# Recognizing a glutaredoxin with a nanobody

The site on this glutaredoxin from Methanobrevibacter sp. mixes two kinds of chemistry. The acidic E32, D33 and D45 share a surface with the nonpolar P10, M14, L36, V47 and V62. A binder must cover the hydrocarbon without stripping water from carboxylates that it cannot supply with partners.

All structures and binding effects described here are computational predictions, not measurements.

Target sequence: MLKLYSTECPACKMVVKVLEDNNIEFEKITDEDEVLALANRYEIDNVPFAITSDGVVLASSVDIIEFAKKETK

Starting nanobody: QVQLVESGGGVVQPGRSLRLSCAASGSGGSLYRSGWYRQAPGKQRELVASIIEANGKTNYADSVKGRFTISRDNSKNTMYLQMNSLKPEDTAVYYCYALYFEEDDEGILNGKLYWGQGTQVTVSS

The two are predicted to dock like this:
Amino acid sequence: MLKLYSTECPACKMVVKVLEDNNIEFEKITDEDEVLALANRYEIDNVPFAITSDGVVLASSVDIIEFAKKETK
Amino acid sequence: QVQLVESGGGVVQPGRSLRLSCAASGSGGSLYRSGWYRQAPGKQRELVASIIEANGKTNYADSVKGRFTISRDNSKNTMYLQMNSLKPEDTAVYYCYALYFEEDDEGILNGKLYWGQGTQVTVSS
Repeated sequence: MLKLYSTECPACKMVVKVLEDNNIEFEKITDEDEVLALANRYEIDNVPFAITSDGVVLASSVDIIEFAKKETK
Repeated sequence: QVQLVESGGGVVQPGRSLRLSCAASGSGGSLYRSGWYRQAPGKQRELVASIIEANGKTNYADSVKGRFTISRDNSKNTMYLQMNSLKPEDTAVYYCYALYFEEDDEGILNGKLYWGQGTQVTVSS
């Protein structure tokens, strides 16, 4: 199951809609301490970001959107 | 591109106060959220305080509630952390962060996270 790390910002809301529109199962994680601490640990400078069940880091809105579209085709 | 510069750190005795500043310069979209983390030696960074630009809503770590106050002066593009009743446990490097967002030419929104370089706060007798 994809884990989406979100701060509820406009970029995050857009990505959630794309995931939902493509019927992607995901868990949304919104605890600010957890989200930003993990971003710092992974050296991610973008929000939202996601981690696949295989451990692949999707470090931008674009990467998450592309992942979602590949999963539906 | 946004640069964040912290200042106001130092060495103080327990019970004293410090005020940290985080000045932002450059351009990089719209500010959504900013705040302070700290990192003590051998520990992971922990959230201290944050503030949402649009509504001024604040969040504080339990260990600092009632002692620390985050604020922002939009005319100076600067965020502050007022630290009162300092304890040895508050000794750490304090980092500010800011989360901006922007829309690209295709309408895709991205959040961009910026960190400052850190300022040392030492509380000891």

Numbering is sequential along each chain and follows no antibody scheme. Every mutation is in the binder, and each variant is compared with the template, the best design so far.

## L to F at position 109, N to S at position 110

In CDR3, L109 rests against target P10, A11 and M14, while N110 hydrogen-bonds to target S61. Modeling suggests that, with both mutations, the binder retains about the same affinity, and the template stands. F109 keeps target A11 and M14 but gives up P10, and S110 only grazes the surface. The site seems to tolerate another large hydrophobe here, at least alongside serine.

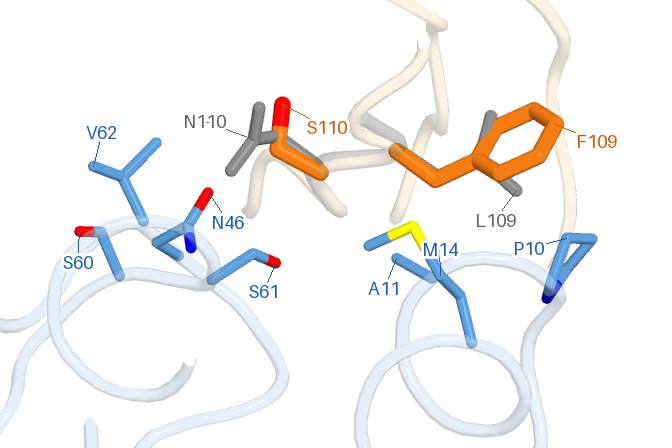
L to F at 109 and N to S at 110 near target P10, A11, M14 and S61, with old side chains gray, new ones orange and target residues blue. Each close-up shows one of several predicted models, with close polar atoms joined by dashes; only those that persist from model to model count as bonds in the text.

## Y to T at position 97, N to Q at position 110

Y97, at the base of CDR3, hydrogen-bonds to target E32 and packs against L36; N110 bonds to target S61. Predicted binding after these mutations is stronger, and the variant becomes the template. Neither new side chain holds the target firmly. However, binder Y32 gains a hydrogen bond to target E32, binder S50 loses one, and binder R33 adds a salt bridge to target D33. The benefit may lie in this rearrangement, though neither mutation can be credited alone.

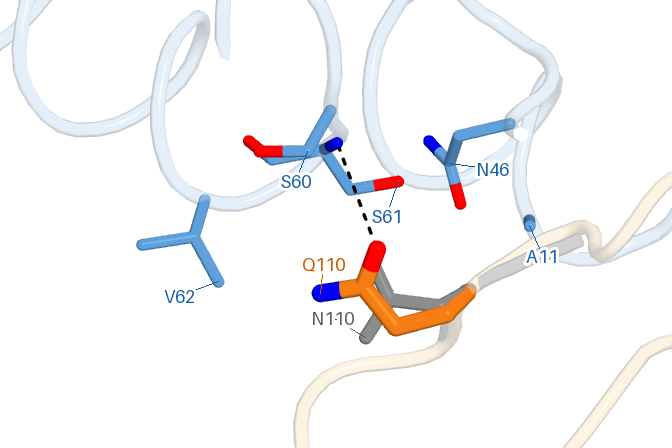
N to Q at 110 beside target A11, N46, S60, S61 and V62.

## L to S at position 109

L109 covers target P10, A11 and M14, and its backbone bonds to S61. Predicted affinity is diminished versus the template, which is kept. S109 preserves the backbone bond but packs only on target A11. A small polar side chain probably leaves too much of this hydrophobic patch uncovered.

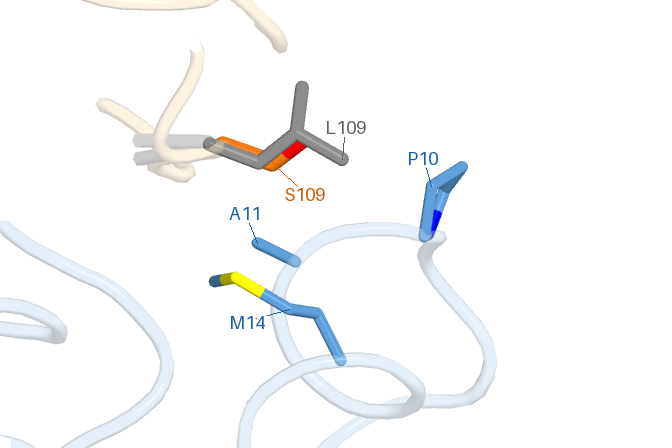
L to S at 109 beside target P10, A11 and M14.

## Y to N at position 32, F to R at position 101

Y32 of CDR1 lies against target E8 and C9 and hydrogen-bonds to E32; F101 of CDR3 rests on target P10. The double variant loses much of its predicted affinity and is set aside. No reliable bound arrangement emerges. Both mutations trade an aromatic ring for a polar group, plausibly weakening packing around the target's cysteine loop, but their shares cannot be separated.

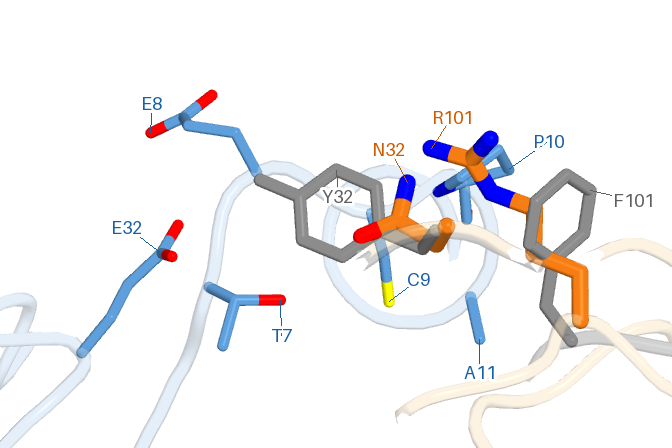
Y to N at 32 and F to R at 101, laid onto the template's pose, near target E8, C9, P10 and E32.

## E to Y at position 106, K to R at position 112

Within CDR3, E106 has no lasting contact, and K112 merely brushes target D45 and N46. This variant is predicted to bind more tightly and becomes the template. Y106 makes no stable contact either, and R112 only skims target D45, although binder Y32 gains contacts with target T7 and the E8 backbone. Removing a negative charge might suit the acidic site, but the mutated residues' contacts do not explain the gain.

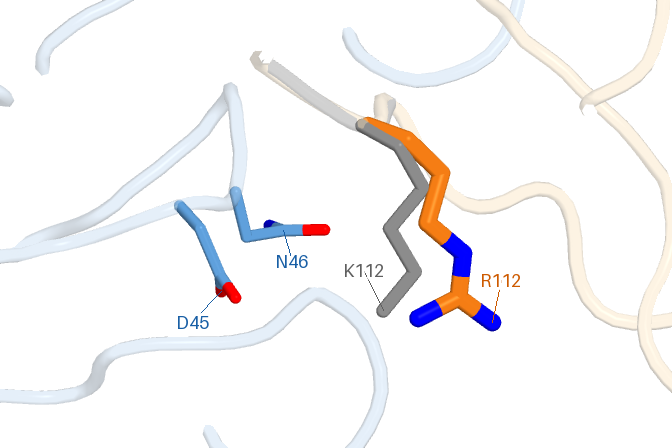
K to R at 112 beside target D45 and N46.

## Y to S at position 32, D to E at position 104

Binder Y32 now packs against target T7, E8, C9 and E32, hydrogen-bonding to E32 and the E8 backbone. D104 of CDR3 grazes target V62. Modeling suggests that these mutations cost a great deal of affinity, so neither is kept. The complex cannot be placed with confidence. Serine lacks tyrosine's ring and reach, making it the likelier cause, though the other mutation may contribute.

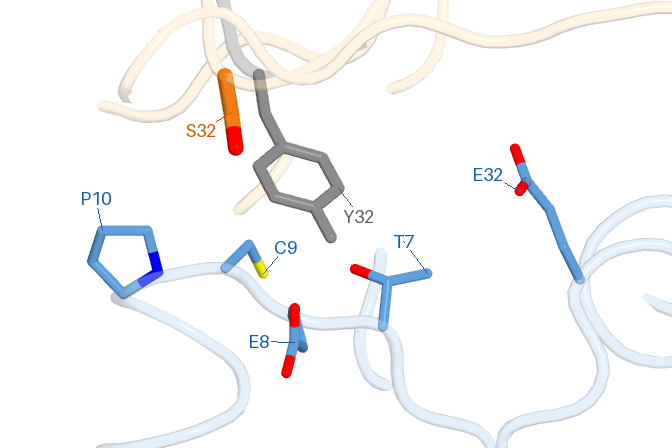
Y to S at 32 near target T7, E8, C9, P10 and E32.

## L to A at position 99, L to T at position 109

These CDR3 leucines cover separate patches: L99 meets target V47, and L109 meets target P10, A11 and M14. Computed binding after both mutations is far weaker, and the template remains. A99 has no persistent contact. T109 packs only on target P10, and its backbone bonds to A11 instead of S61. Binder Y32 also loses target E8 and C9. Shortening both leucines probably removes too much nonpolar surface.

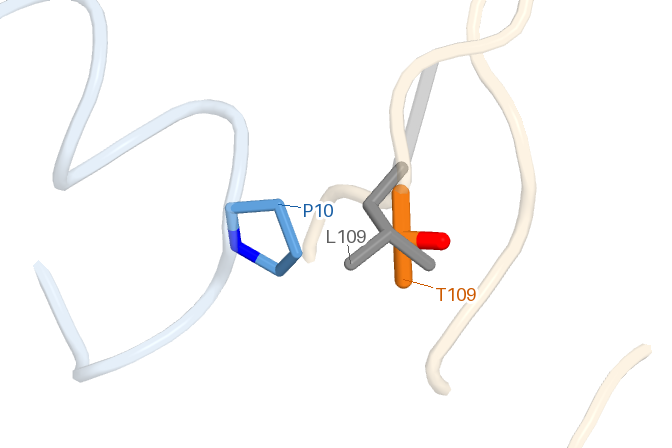
L to T at 109 beside target P10, with the template laid onto the variant's pose.

## R to I at position 33, S to W at position 50

R33 of CDR1 forms salt bridges with target E32 and D33 and leans on L36. S50 of CDR2 lightly touches target D33. Predicted affinity falls far below the template's, and the pair is dropped. No convincing docked structure results. The target's carboxylates lose their positive partner and face bulky hydrophobes, so lost charge pairing, crowding or both could be responsible.

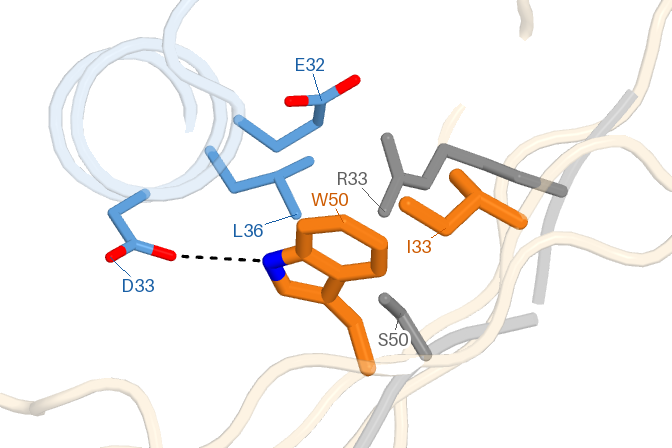
R to I at 33 and S to W at 50 near target E32, D33 and L36.

## I to L at position 108

I108 of CDR3 packs against target M14 and V62. The leucine variant roughly keeps its predicted affinity, leaving the template unchanged. L108 holds both contacts and reaches target I65, while binder L113 loses target V47. This patch apparently accepts either branching pattern in a hydrophobe of this size.

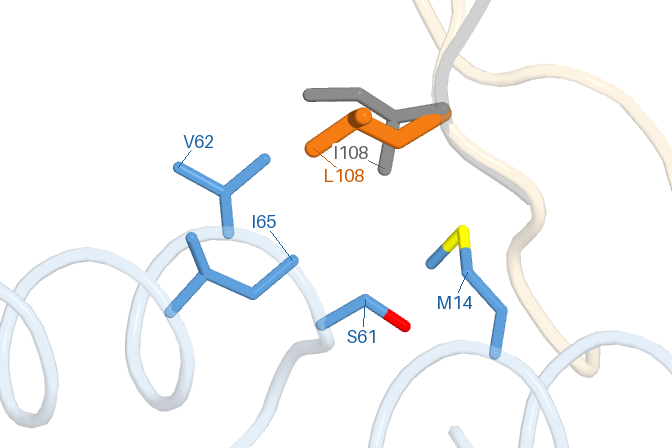
I to L at 108 among target M14, S61, V62 and I65.

## Y to N at position 32

Binder Y32 spans target T7, E8, C9 and E32, combining packing with hydrogen bonds. With this mutation alone, the binder is expected to be far looser than the template, which stays. Its placement on the target becomes uncertain. Losing the tyrosine is thus sufficient for a large predicted penalty. Asparagine can form hydrogen bonds but, like serine, is presumably too short to fill the space.

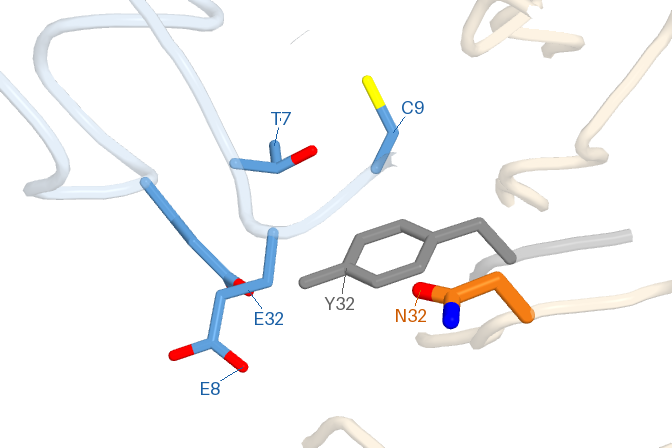
Y to N at 32 beside target T7, E8, C9 and E32.

## R to K at position 33

Binder R33 pairs with target E32 and D33 and packs on L36. Modeling suggests that, with lysine here, the binder gains a great deal of affinity, and this variant becomes the template. K33 keeps the salt bridges without the L36 packing, and framework Q44 gains contact with target R41. The compact ammonium group may fit between the carboxylates better than guanidinium, though the contacts hardly explain so large a gain.

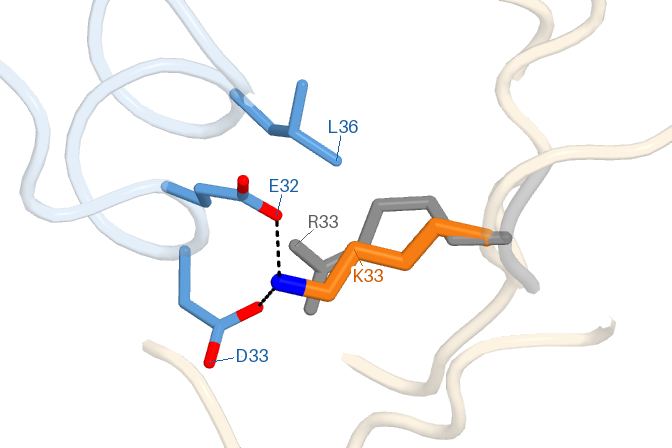
R to K at 33 beside target E32, D33 and L36.

## L to F at position 109, G to S at position 111

L109 sits on target P10, A11 and M14, while G111 of CDR3 hydrogen-bonds to target V47, backbone to backbone. Predicted binding after these mutations is much weaker, and neither is carried forward. The model finds no dependable binding mode. Because F109 is tolerated in an earlier background, suspicion falls on S111, whose side chain may crowd the backbone pairing. This variant does not isolate that effect.

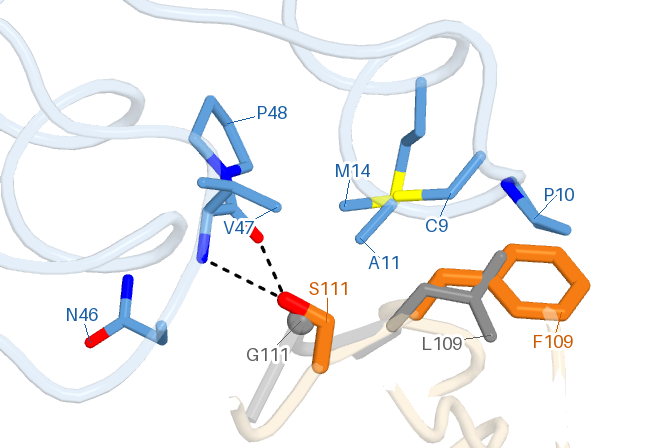
L to F at 109 and G to S at 111 near target P10, A11, M14 and V47.

## G to K at position 111

G111, which has no side chain, pairs with the backbone of target V47. Computed affinity is greatly diminished, so the template is retained. K111 keeps that bond, hydrogen-bonds to target T7 and E8, packs on C9 and forms a salt bridge with E32. Yet the binder shifts, and its Y32 loses target T7 and E8. Lysine appears to intrude on the tyrosine's space, so its new contacts displace more useful ones.

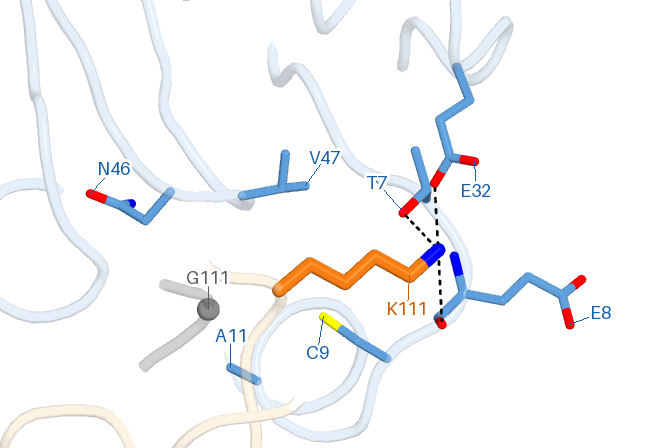
G to K at 111 among target T7, E8, C9, E32 and V47.

## L to R at position 113

L113 of CDR3 packs against target L36, D45 and V47, and its backbone bonds to that of D45. The arginine variant loses heavily in predicted affinity and is discarded. It has no well-defined position on the target. Despite the nearby acids, this spot probably needs hydrocarbon, since burying a charge against leucine and valine is costly.

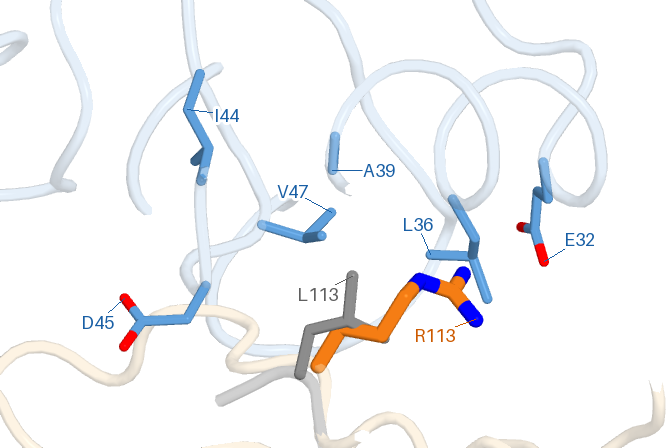
L to R at 113, laid onto the template's pose, near target L36, D45 and V47.

## T to Y at position 97, Q to D at position 110

T97 just reaches target L36, and Q110 skims target A11, N46 and S60 to V62. This variant is predicted to be far looser than the template and is not adopted. D110 hydrogen-bonds to target S61. Y97 regains target E32 and L36, while binder Y32 loses target E32 and T7. The tyrosines may compete for that carboxylate, consistent with the earlier gain when Y97 is replaced. The added negative charge could also contribute.

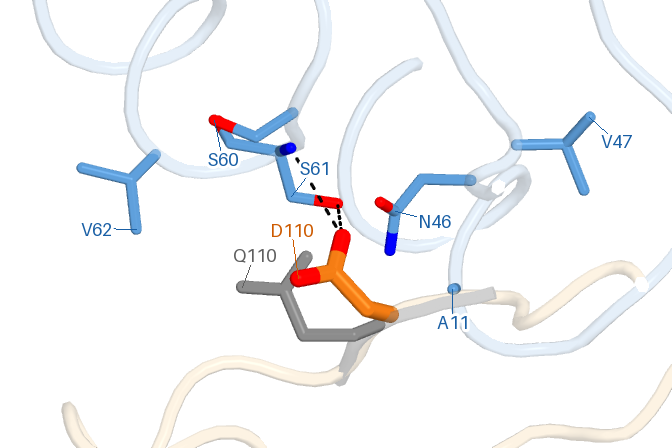
Q to D at 110 near target A11, N46, S60, S61 and V62.

## L to S at position 99, F to M at position 101

L99 packs on target V47, and F101 on target P10. Modeling suggests a large loss of affinity upon these mutations, and the template holds. M101 touches target C9 and P10, but S99 makes no lasting contact, and binder Y32 loses target T7, E8 and its bond to E32. As with alanine at 99, uncovering target V47 is a plausible cause, though neither variant tests that position alone.

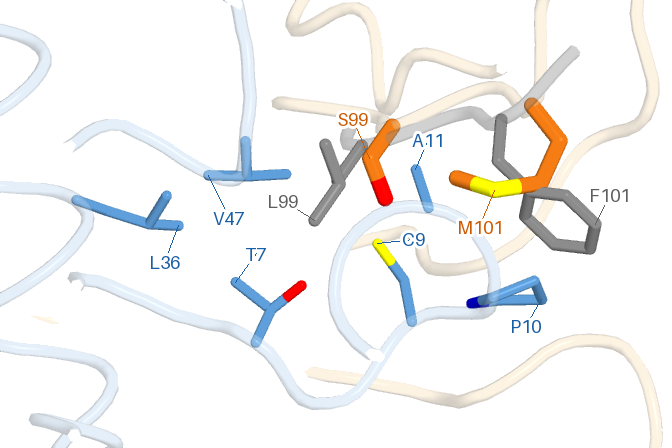
L to S at 99 and F to M at 101 near target C9, P10, L36 and V47.

## The resulting design

The best design carries R to K at position 33, Y to T at 97, E to Y at 106, N to Q at 110 and K to R at 112. It is predicted to bind far better than the starting nanobody, with a confidently modeled interface.

Final sequence: QVQLVESGGGVVQPGRSLRLSCAASGSGGSLYKSGWYRQAPGKQRELVASIIEANGKTNYADSVKGRFTISRDNSKNTMYLQMNSLKPEDTAVYYCTALYFEEDDYGILQGRLYWGQGTQVTVSS

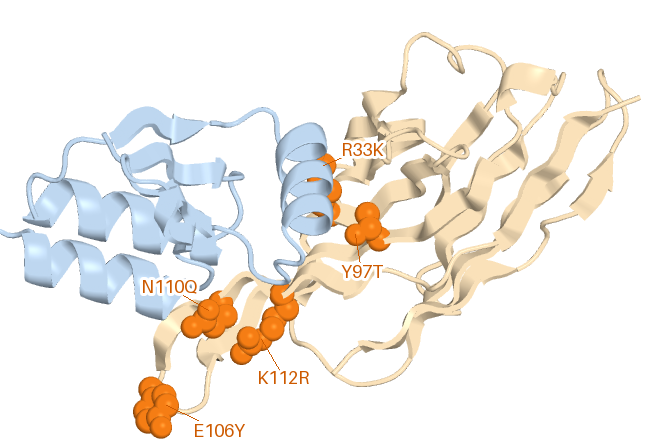
The final complex, with the target pale blue, the binder pale orange and side chains that differ from the start as orange spheres.

## What this target wants from a binder

In CDR1, the predictions favor tyrosine at 32, packing along target T7 to C9 and bonding to E32, and lysine at 33, pairing with target E32 and D33. Binder S50 and N59 supply further hydrogen bonds to target D33.

In CDR3, they favor sizable hydrophobes: L109 over target P10, A11 and M14, L113 against target L36 and V47, and isoleucine or leucine at 108 by target V62. L99 and F101 also seem worth keeping, as does threonine at 97, though all were changed only in pairs. Glycine at 111 appears to allow backbone pairing with target V47 without crowding.

The predictions disfavor small polar residues at 32 or 109, a side chain at 111 and arginine at 113. Positive charge is favored where it meets the carboxylates directly, and extra contacts are best avoided if they pull Y32 from its place.